# Binding a bacterial maltose/galactoside acetyltransferase domain-containing protein

Target sequence: MTRSEKDKMAAGELYHPSAPELQVELEACAAWLARYNAAIGEPAAAWHALAAERLGAVGEGAMLRPPFYCDYGFNIHLGTGVFLNYNCVIRTRRA

Starting minibinder: MIEIPIDLDTNDPEEAARIAREAMEEVKKKYGVKVPPKIKIEDGKLKIEIDIEIPEEVEFPLQLELLAGTEVTATFKDGKLTLTLTIPY

The predicted pose of the binder on its target:
Amino acid sequence: MTRSEKDKMAAGELYHPSAPELQVELEACAAWLARYNAAIGEPAAAWHALAAERLGAVGEGAMLRPPFYCDYGFNIHLGTGVFLNYNCVIRTRRA
Amino acid sequence: MIEIPIDLDTNDPEEAARIAREAMEEVKKKYGVKVPPKIKIEDGKLKIEIDIEIPEEVEFPLQLELLAGTEVTATFKDGKLTLTLTIPY
């Protein structure tokens, strides 16, 4: 069974950084970031719901305050009750 | 603002642990992190637990640069943010 480049990247295996699948994910994350960071004036429940769309996991009561930046999102897991304040950046670079 | 760049360009577990320790010593020096990171190998992956004290005195905007394949889990307990980096090597 051939695994996708996204799955290889998430598992830390060798992958092709220019693969179209990874480019699609970068663009989807950028669109999500625009939505997420536009919500800075919304209630924390809105931030939680938006984060759950993109991050790998968002625990009960977790709060990630915009602005926030990342390249993919799905490799980030927020535990229960975690509070990350303004201006957090979690980048994921290609090898 | 804390940058925690970890670049594991190896598939040797002992070298991966050495690189992680060196990176965490630089982070400790640069940002004054008080508790040494825990470094262990579980399920064939390198896990680095970094306890970041979030005192009433310091707002902590997190800045991470992760190599592809690294998962980060943030947990919060007793006033401490613990970042667990799970890195295949």

The structures and binding changes described here are all computed predictions, not measurements.

## Strands 4 and 5

The binder's V72Y variant is dropped, with far worse predicted binding. V72, on strand 5, makes backbone hydrogen bonds to target N75 and H77 and rests against I76 and I90. With tyrosine, no reliable complex emerges, perhaps because the ring overfills a space suited to valine.

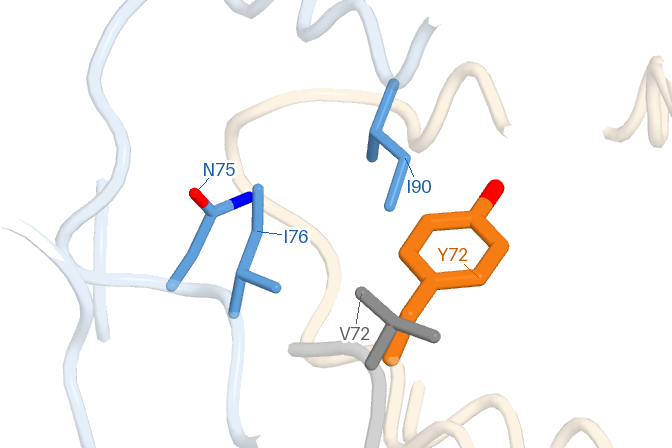
V72Y overlaid on the earlier pose near target N75, I76 and I90, with the old side chain gray, the new one orange and target residues blue. Here and below, any dashes link polar atoms that lie close in one sampled model; the description keeps to bonds found in a majority of the models.

Q63R is expected to leave the complex about as strong as before. On strand 4, arginine keeps glutamine's contact with target V89 but loses its hydrogen bond to the N87 backbone, which therefore seems dispensable. The starting design remains the incumbent.

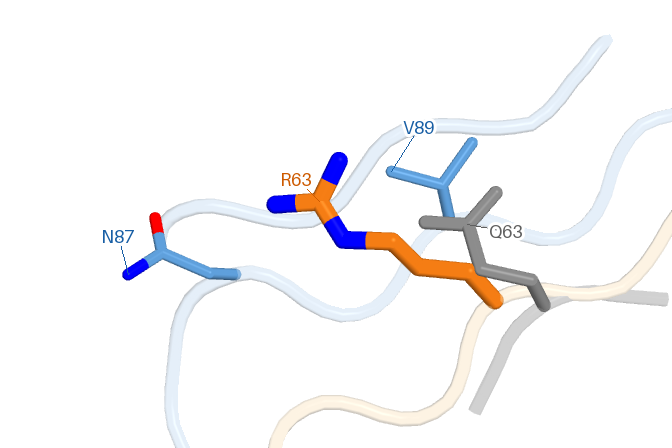
Q63R beside target N87 and V89.

Once L64Y+E65W+V72Q is introduced, the predicted interaction weakens sharply. Binder L64 and V72 both touch target I90, while E65 forms a salt bridge with R93. The swaps add bulk, remove a charge and put an amide against hydrophobic surface. No dependable pose remains to separate these effects.

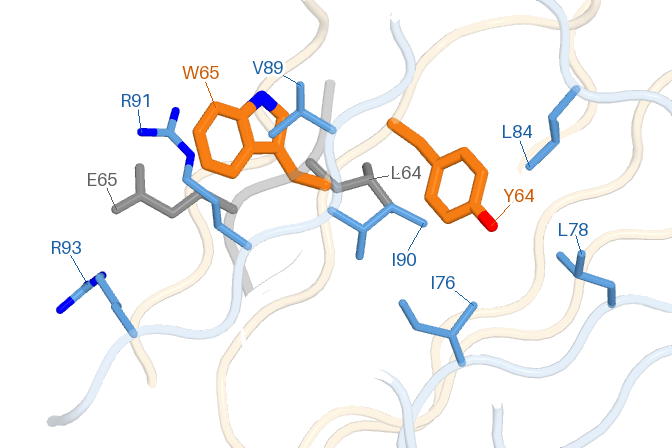
L64Y and E65W overlaid on the earlier pose near target V89, I90, R91 and R93.

If the binder is given L62A, it is predicted to bind far worse. L62 lies against target C88 and pairs its backbone with V89. Alanine could make the same hydrogen bonds, yet the pose becomes uncertain, suggesting that strand pairing needs support from a larger nonpolar side chain.

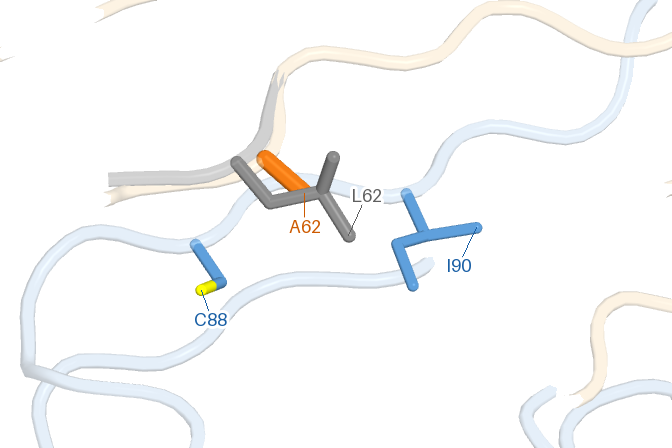
L62A near target C88 and I90.

## The strands and their flanking loops

The D7W+F60V+E71Q variant is set aside, as predicted binding is worse. Binder positions 7 and 60 make no lasting target contact before or after. Q71 keeps glutamate's contact with target N75, reaches G12 and hydrogen-bonds to the M9 and A10 backbone. However, binder E65 loses its salt bridge to target R93, which may offset those gains.

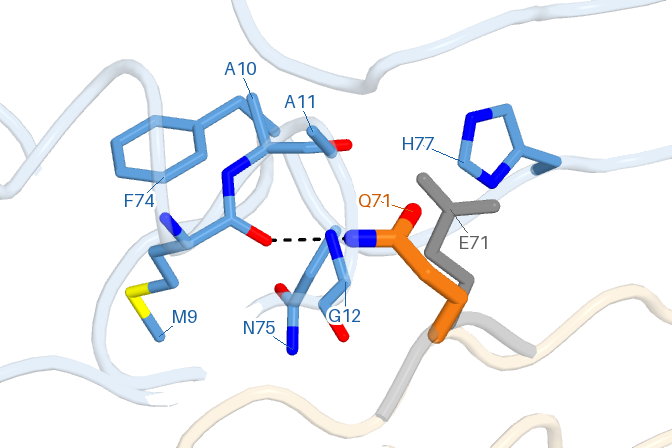
E71Q among target M9, A10, G12 and N75.

E59R+E71L+T73L is expected to weaken the complex greatly. In the incumbent, loop residue E59 hydrogen-bonds to target N85, while E71 and T73 touch target N75 and H77. Reversing a charge and setting two leucines against polar partners may be a poor match, but no credible pose survives to show which matters.

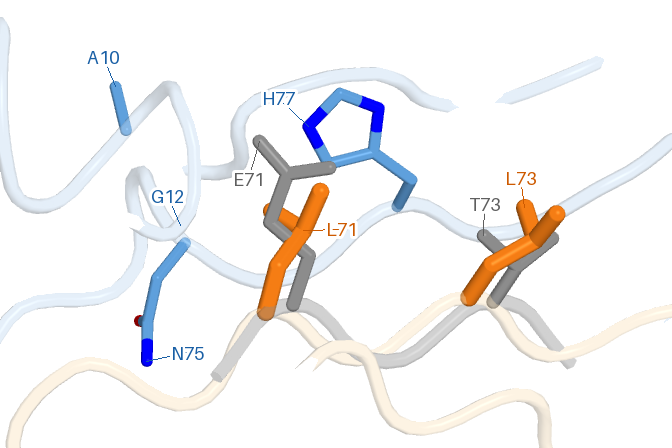
E71L and T73L near target N75 and H77.

With L64S+A68K+F76V in place, the modelled interaction becomes much weaker and its geometry unreliable. Binder L64 and F76 cover target I90 and V82, and loop residue A68 sits against target M9 and Y15. Shrinking two hydrophobic side chains while putting a long, charged one in the loop could each contribute.

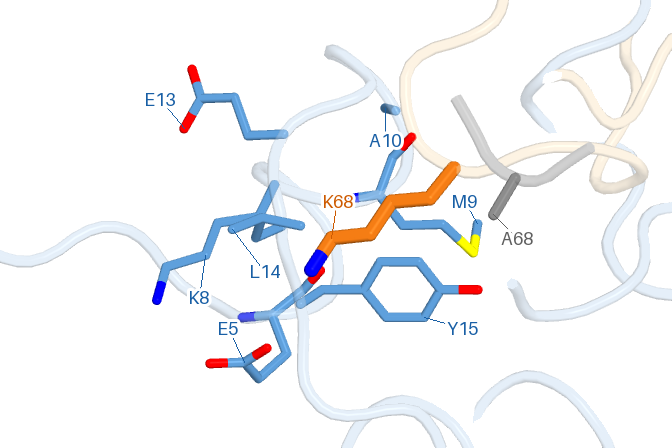
A68K overlaid on the earlier pose near target M9, A10 and Y15.

Given D7L+F60S, the binder is expected to bind much as before, so the incumbent stays. Neither position holds a steady target contact in either form. The salt bridge to target R93 passes from binder E65 to D9, hinting that one acid can stand in for another.

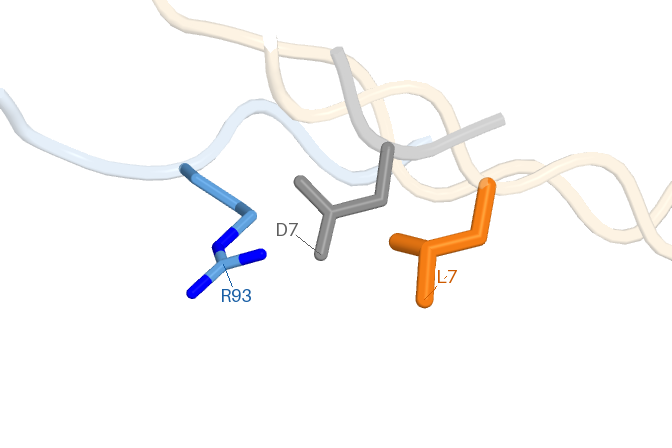
D7L near target R93, with the old binder overlaid on the new pose.

The F60V+L66R+L67Q variant is discarded, with far poorer predicted binding and no trustworthy pose. Binder F60 has no steady partner, but L66 touches target I90 and pairs its backbone with R91 and R93, and L67 touches A95. A positive charge beside two target arginines is a plausible liability, though it is not tested alone.

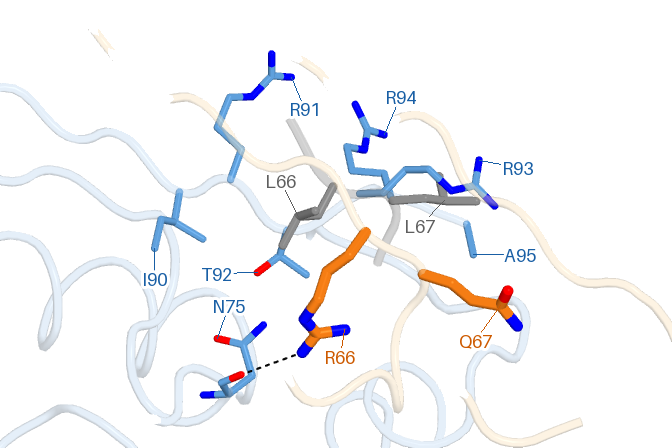
L66R and L67Q near target I90, R91, R93 and A95.

## Strand 4 and its neighbours

L64Y alone is expected to weaken the complex severely. L64 pairs its backbone with target V89 and R91 and leans on I90, whereas tyrosine yields no convincing arrangement. Together with the earlier serine-containing design, this suggests a site fitted to a medium-sized aliphatic side chain.

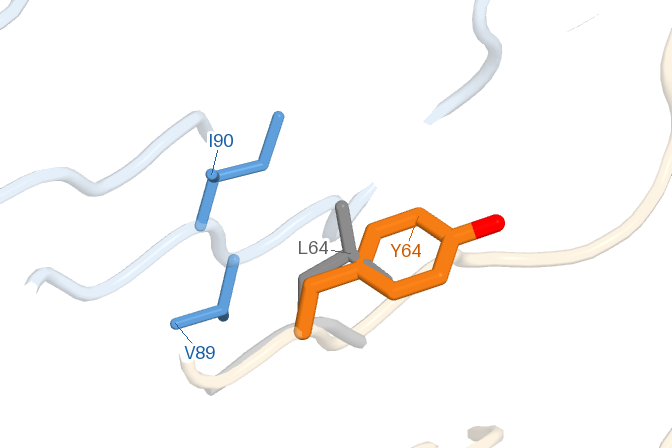
L64Y beside target V89 and I90.

Once F60Y is introduced, the predicted interaction strengthens, and this design becomes the incumbent. The swap adds a hydroxyl at the start of strand 4, but neither ring touches the target consistently. Binder M1 newly meets target V89; beyond that, the contacts do not explain the gain.

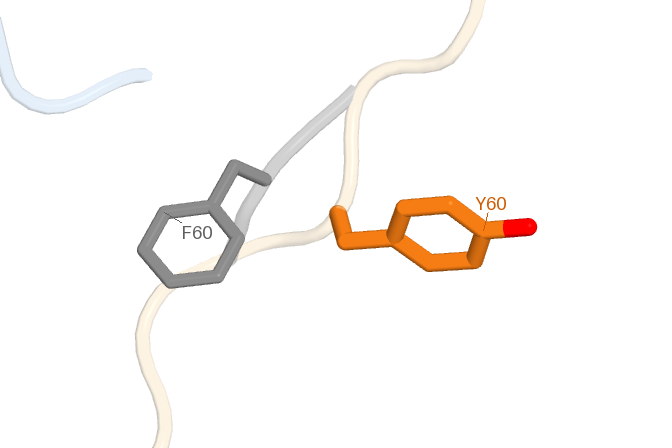
F60Y, with no target residue close enough to be drawn.

If the incumbent is given P61G+L67A, it is predicted to bind better, and both swaps carry forward. G61 gives up proline's contact with target N87 and only grazes N85 and C88. A67 brushes target T92 and R93, where leucine lay against R93 and A95.

Binder Y60 now settles against target V82 and F83 and hydrogen-bonds to the F83 backbone, although binder M1, L62 and L81 each lose a contact. Replacing rigid proline with flexible glycine may free the neighbouring tyrosine to engage, but neither swap is tested separately.

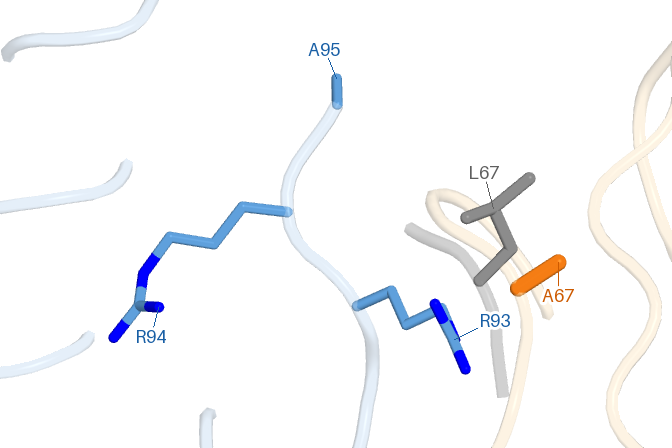
L67A near target R93, R94 and A95.

The D9E+T75D variant brings no clear predicted gain or loss and is not kept. Binder E9 reaches target R93 for a salt bridge where the shorter aspartate hardly touched it. D75, like the threonine it replaces on strand 5, only skims the target around G79. Binder Y60 loses target V82 as binder A74 gains it, so the changes may roughly cancel.

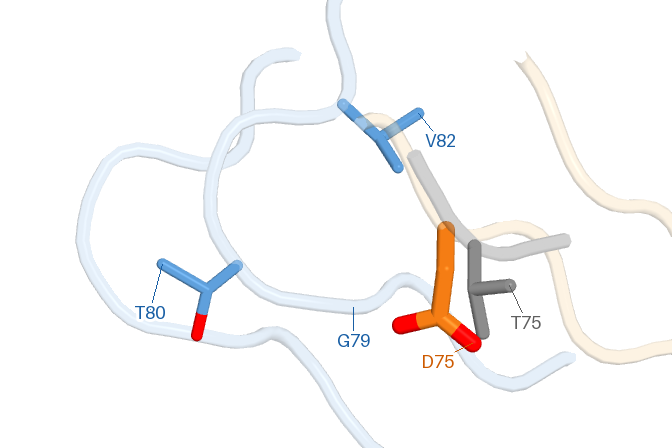
T75D near target G79, T80 and V82.

L66E is expected to weaken the complex drastically, leaving no well-defined pose. Target R91 and R93 might seem to invite an acid, but they pair with L66 through the backbone, while its side chain meets target I90. The likely cost is a charge placed against nonpolar surface.

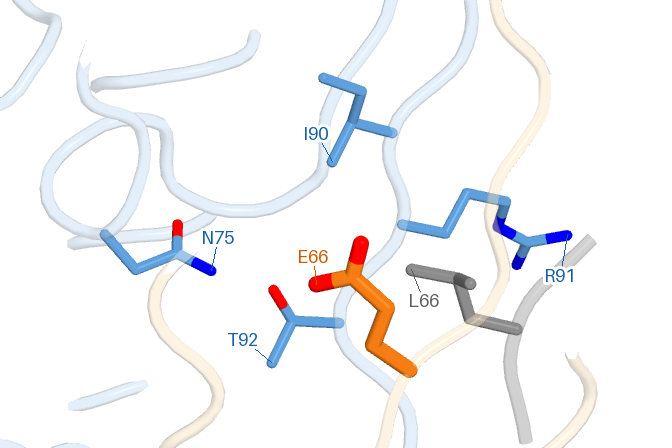
L66E near target I90, R91 and T92.

After L66A+L81R, the modelled interaction weakens greatly. A66 keeps both backbone pairings but loses target I90. On strand 6, position 81 only grazes the target, at V82 before and F83 after. Binder Y60 also loses its hold on target V82, F83 and N85. Intact backbone bonds at position 66 appear insufficient, though the arginine may share responsibility.

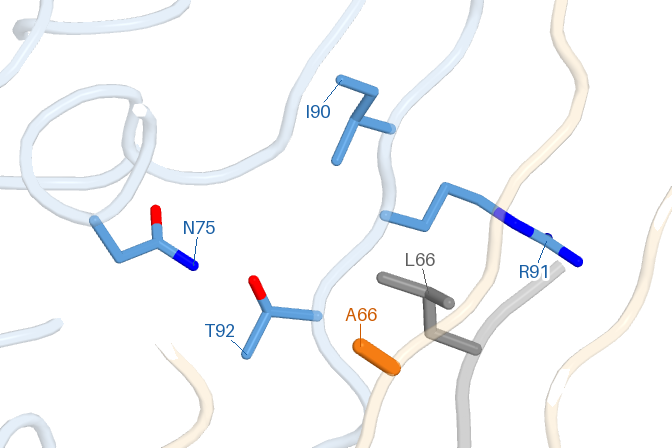
L66A near target I90, R91 and T92.

## The loops and the edge of strand 5

With E59L+Q63S+A68Q, the binder is predicted to bind worse. L59 trades a hydrogen bond to target N85 for backbone pairing there and contact with L84. S63 loses the bond to target N87 and scarcely reaches V89. Q68 exchanges alanine's contact with target A95 for Y15 and a backbone bond to R93. Binder Y60 shifts from target V82 and F83 to N85, which may outweigh the new bonds.

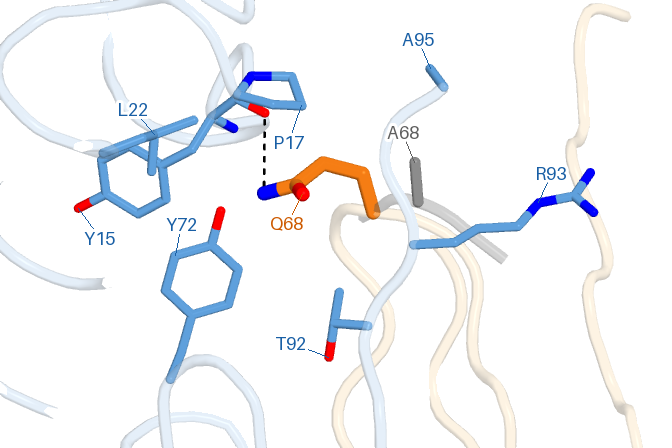
A68Q near target Y15, R93 and A95.

The E65D+A67P+A68P variant is predicted to bind better and becomes the incumbent. Binder E65 was bridging to target R91; the shorter D65 instead lies against R93 and forms a salt bridge there. P67 touches as lightly as alanine did, while P68 extends its contacts from target A95 to Y15, R93 and R94. The prolines may stiffen the loop in a complementary shape, but credit belongs to the three swaps together.

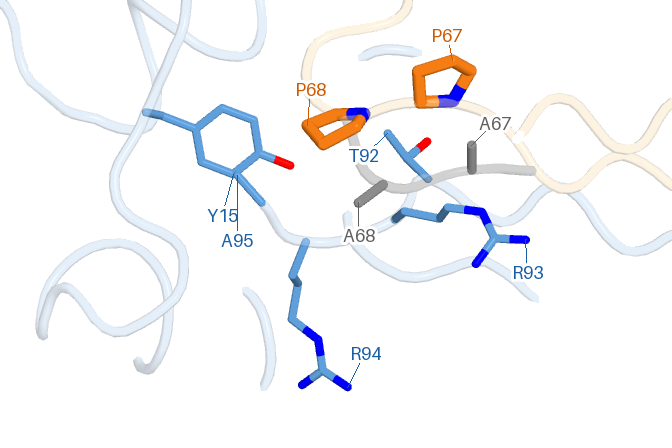
A68P and A67P near target Y15, R93, R94 and A95.

L62Y+E71Q is expected to weaken the complex. Y62 preserves leucine's contact with target L84 and its pairing with V89. Q71 still touches target A10 and N75 but exchanges a hydrogen bond to H77 for one to the M9 backbone. Elsewhere, backbone bonds to target Y86 appear, while binder D7 loses its salt bridge to R93 and D9 its packing there. Those losses may matter more.

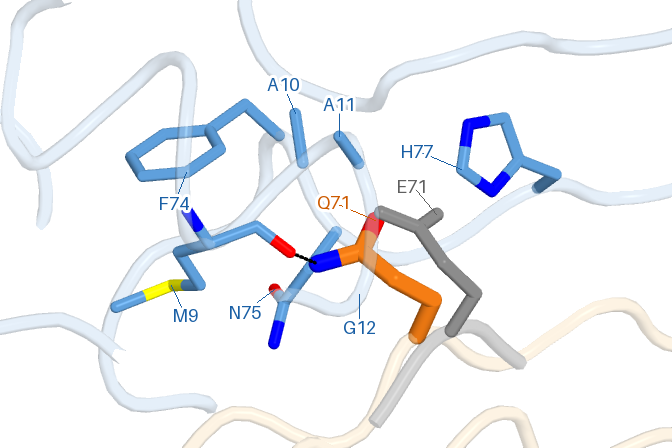
E71Q near target M9, A10, N75 and H77.

Once D65G+E71K is introduced, the predicted interaction weakens, and the incumbent stands. G65 has no side chain to bridge to target R93 and only brushes R91. K71 touches target H77 but loses glutamate's hydrogen bond to it, along with contacts to A10 and N75. Binder D9 and P68 also slip away from R93. Removing both acids probably loosens two polar anchors.

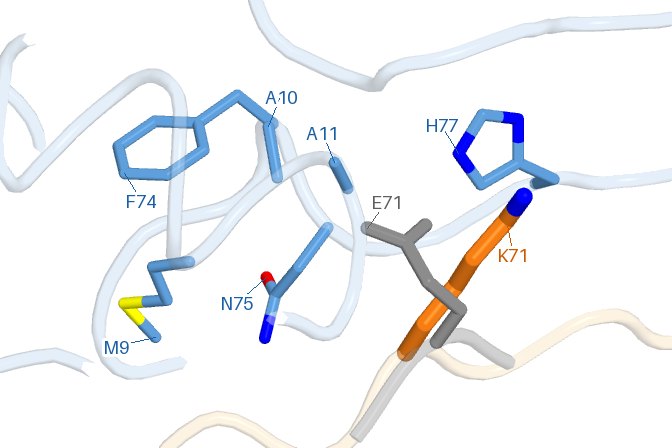
E71K near target A10, N75 and H77.

## What the target asks of a binder

The best design differs from the start by F60Y+P61G+E65D+L67P+A68P. It has a confidently modelled interface and far better predicted binding.

Final sequence: MIEIPIDLDTNDPEEAARIAREAMEEVKKKYGVKVPPKIKIEDGKLKIEIDIEIPEEVEYGLQLDLPPGTEVTATFKDGKLTLTLTIPY

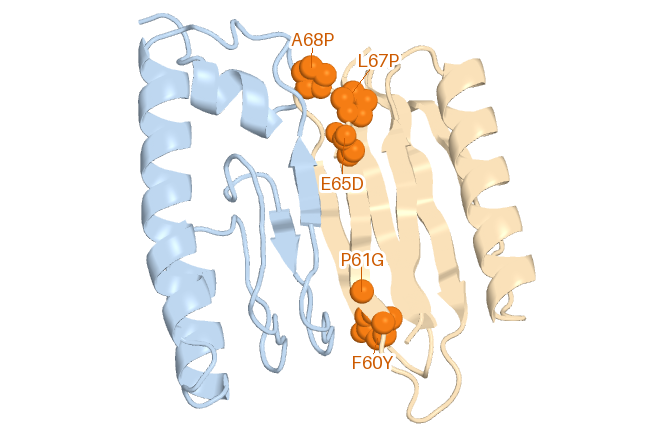
The final complex, with the target pale blue, the binder pale orange and side chains that differ from the start shown as orange spheres.

The predictions favor a binder that pairs two strands with the target's backbone. Binder L62, L64 and L66 run along target V89 to R93, while V72 and A74 follow target N75 to G79. Positions 62, 64, 66 and 72 appear to need aliphatic side chains of the original size: L62A, L64Y, L66E and V72Y each carry a large predicted cost alone.

At one end, the predictions favor binder Y60, with glycine beside it, lying over target V82, F83 and L84. At the other, they favor the proline-containing loop, with P68 against target Y15 and R93 to A95. Binder D7, D9 and D65 supply acids around target R93, though an added salt bridge does not guarantee improvement. Binder E71, facing target N75 and H77, seems worth keeping, since every design that replaces it has weaker predicted binding, albeit always alongside other swaps.

Binder position 63 tolerates arginine, but the predictions argue against shrinking, enlarging or charging the aliphatic side chains that support the paired strands.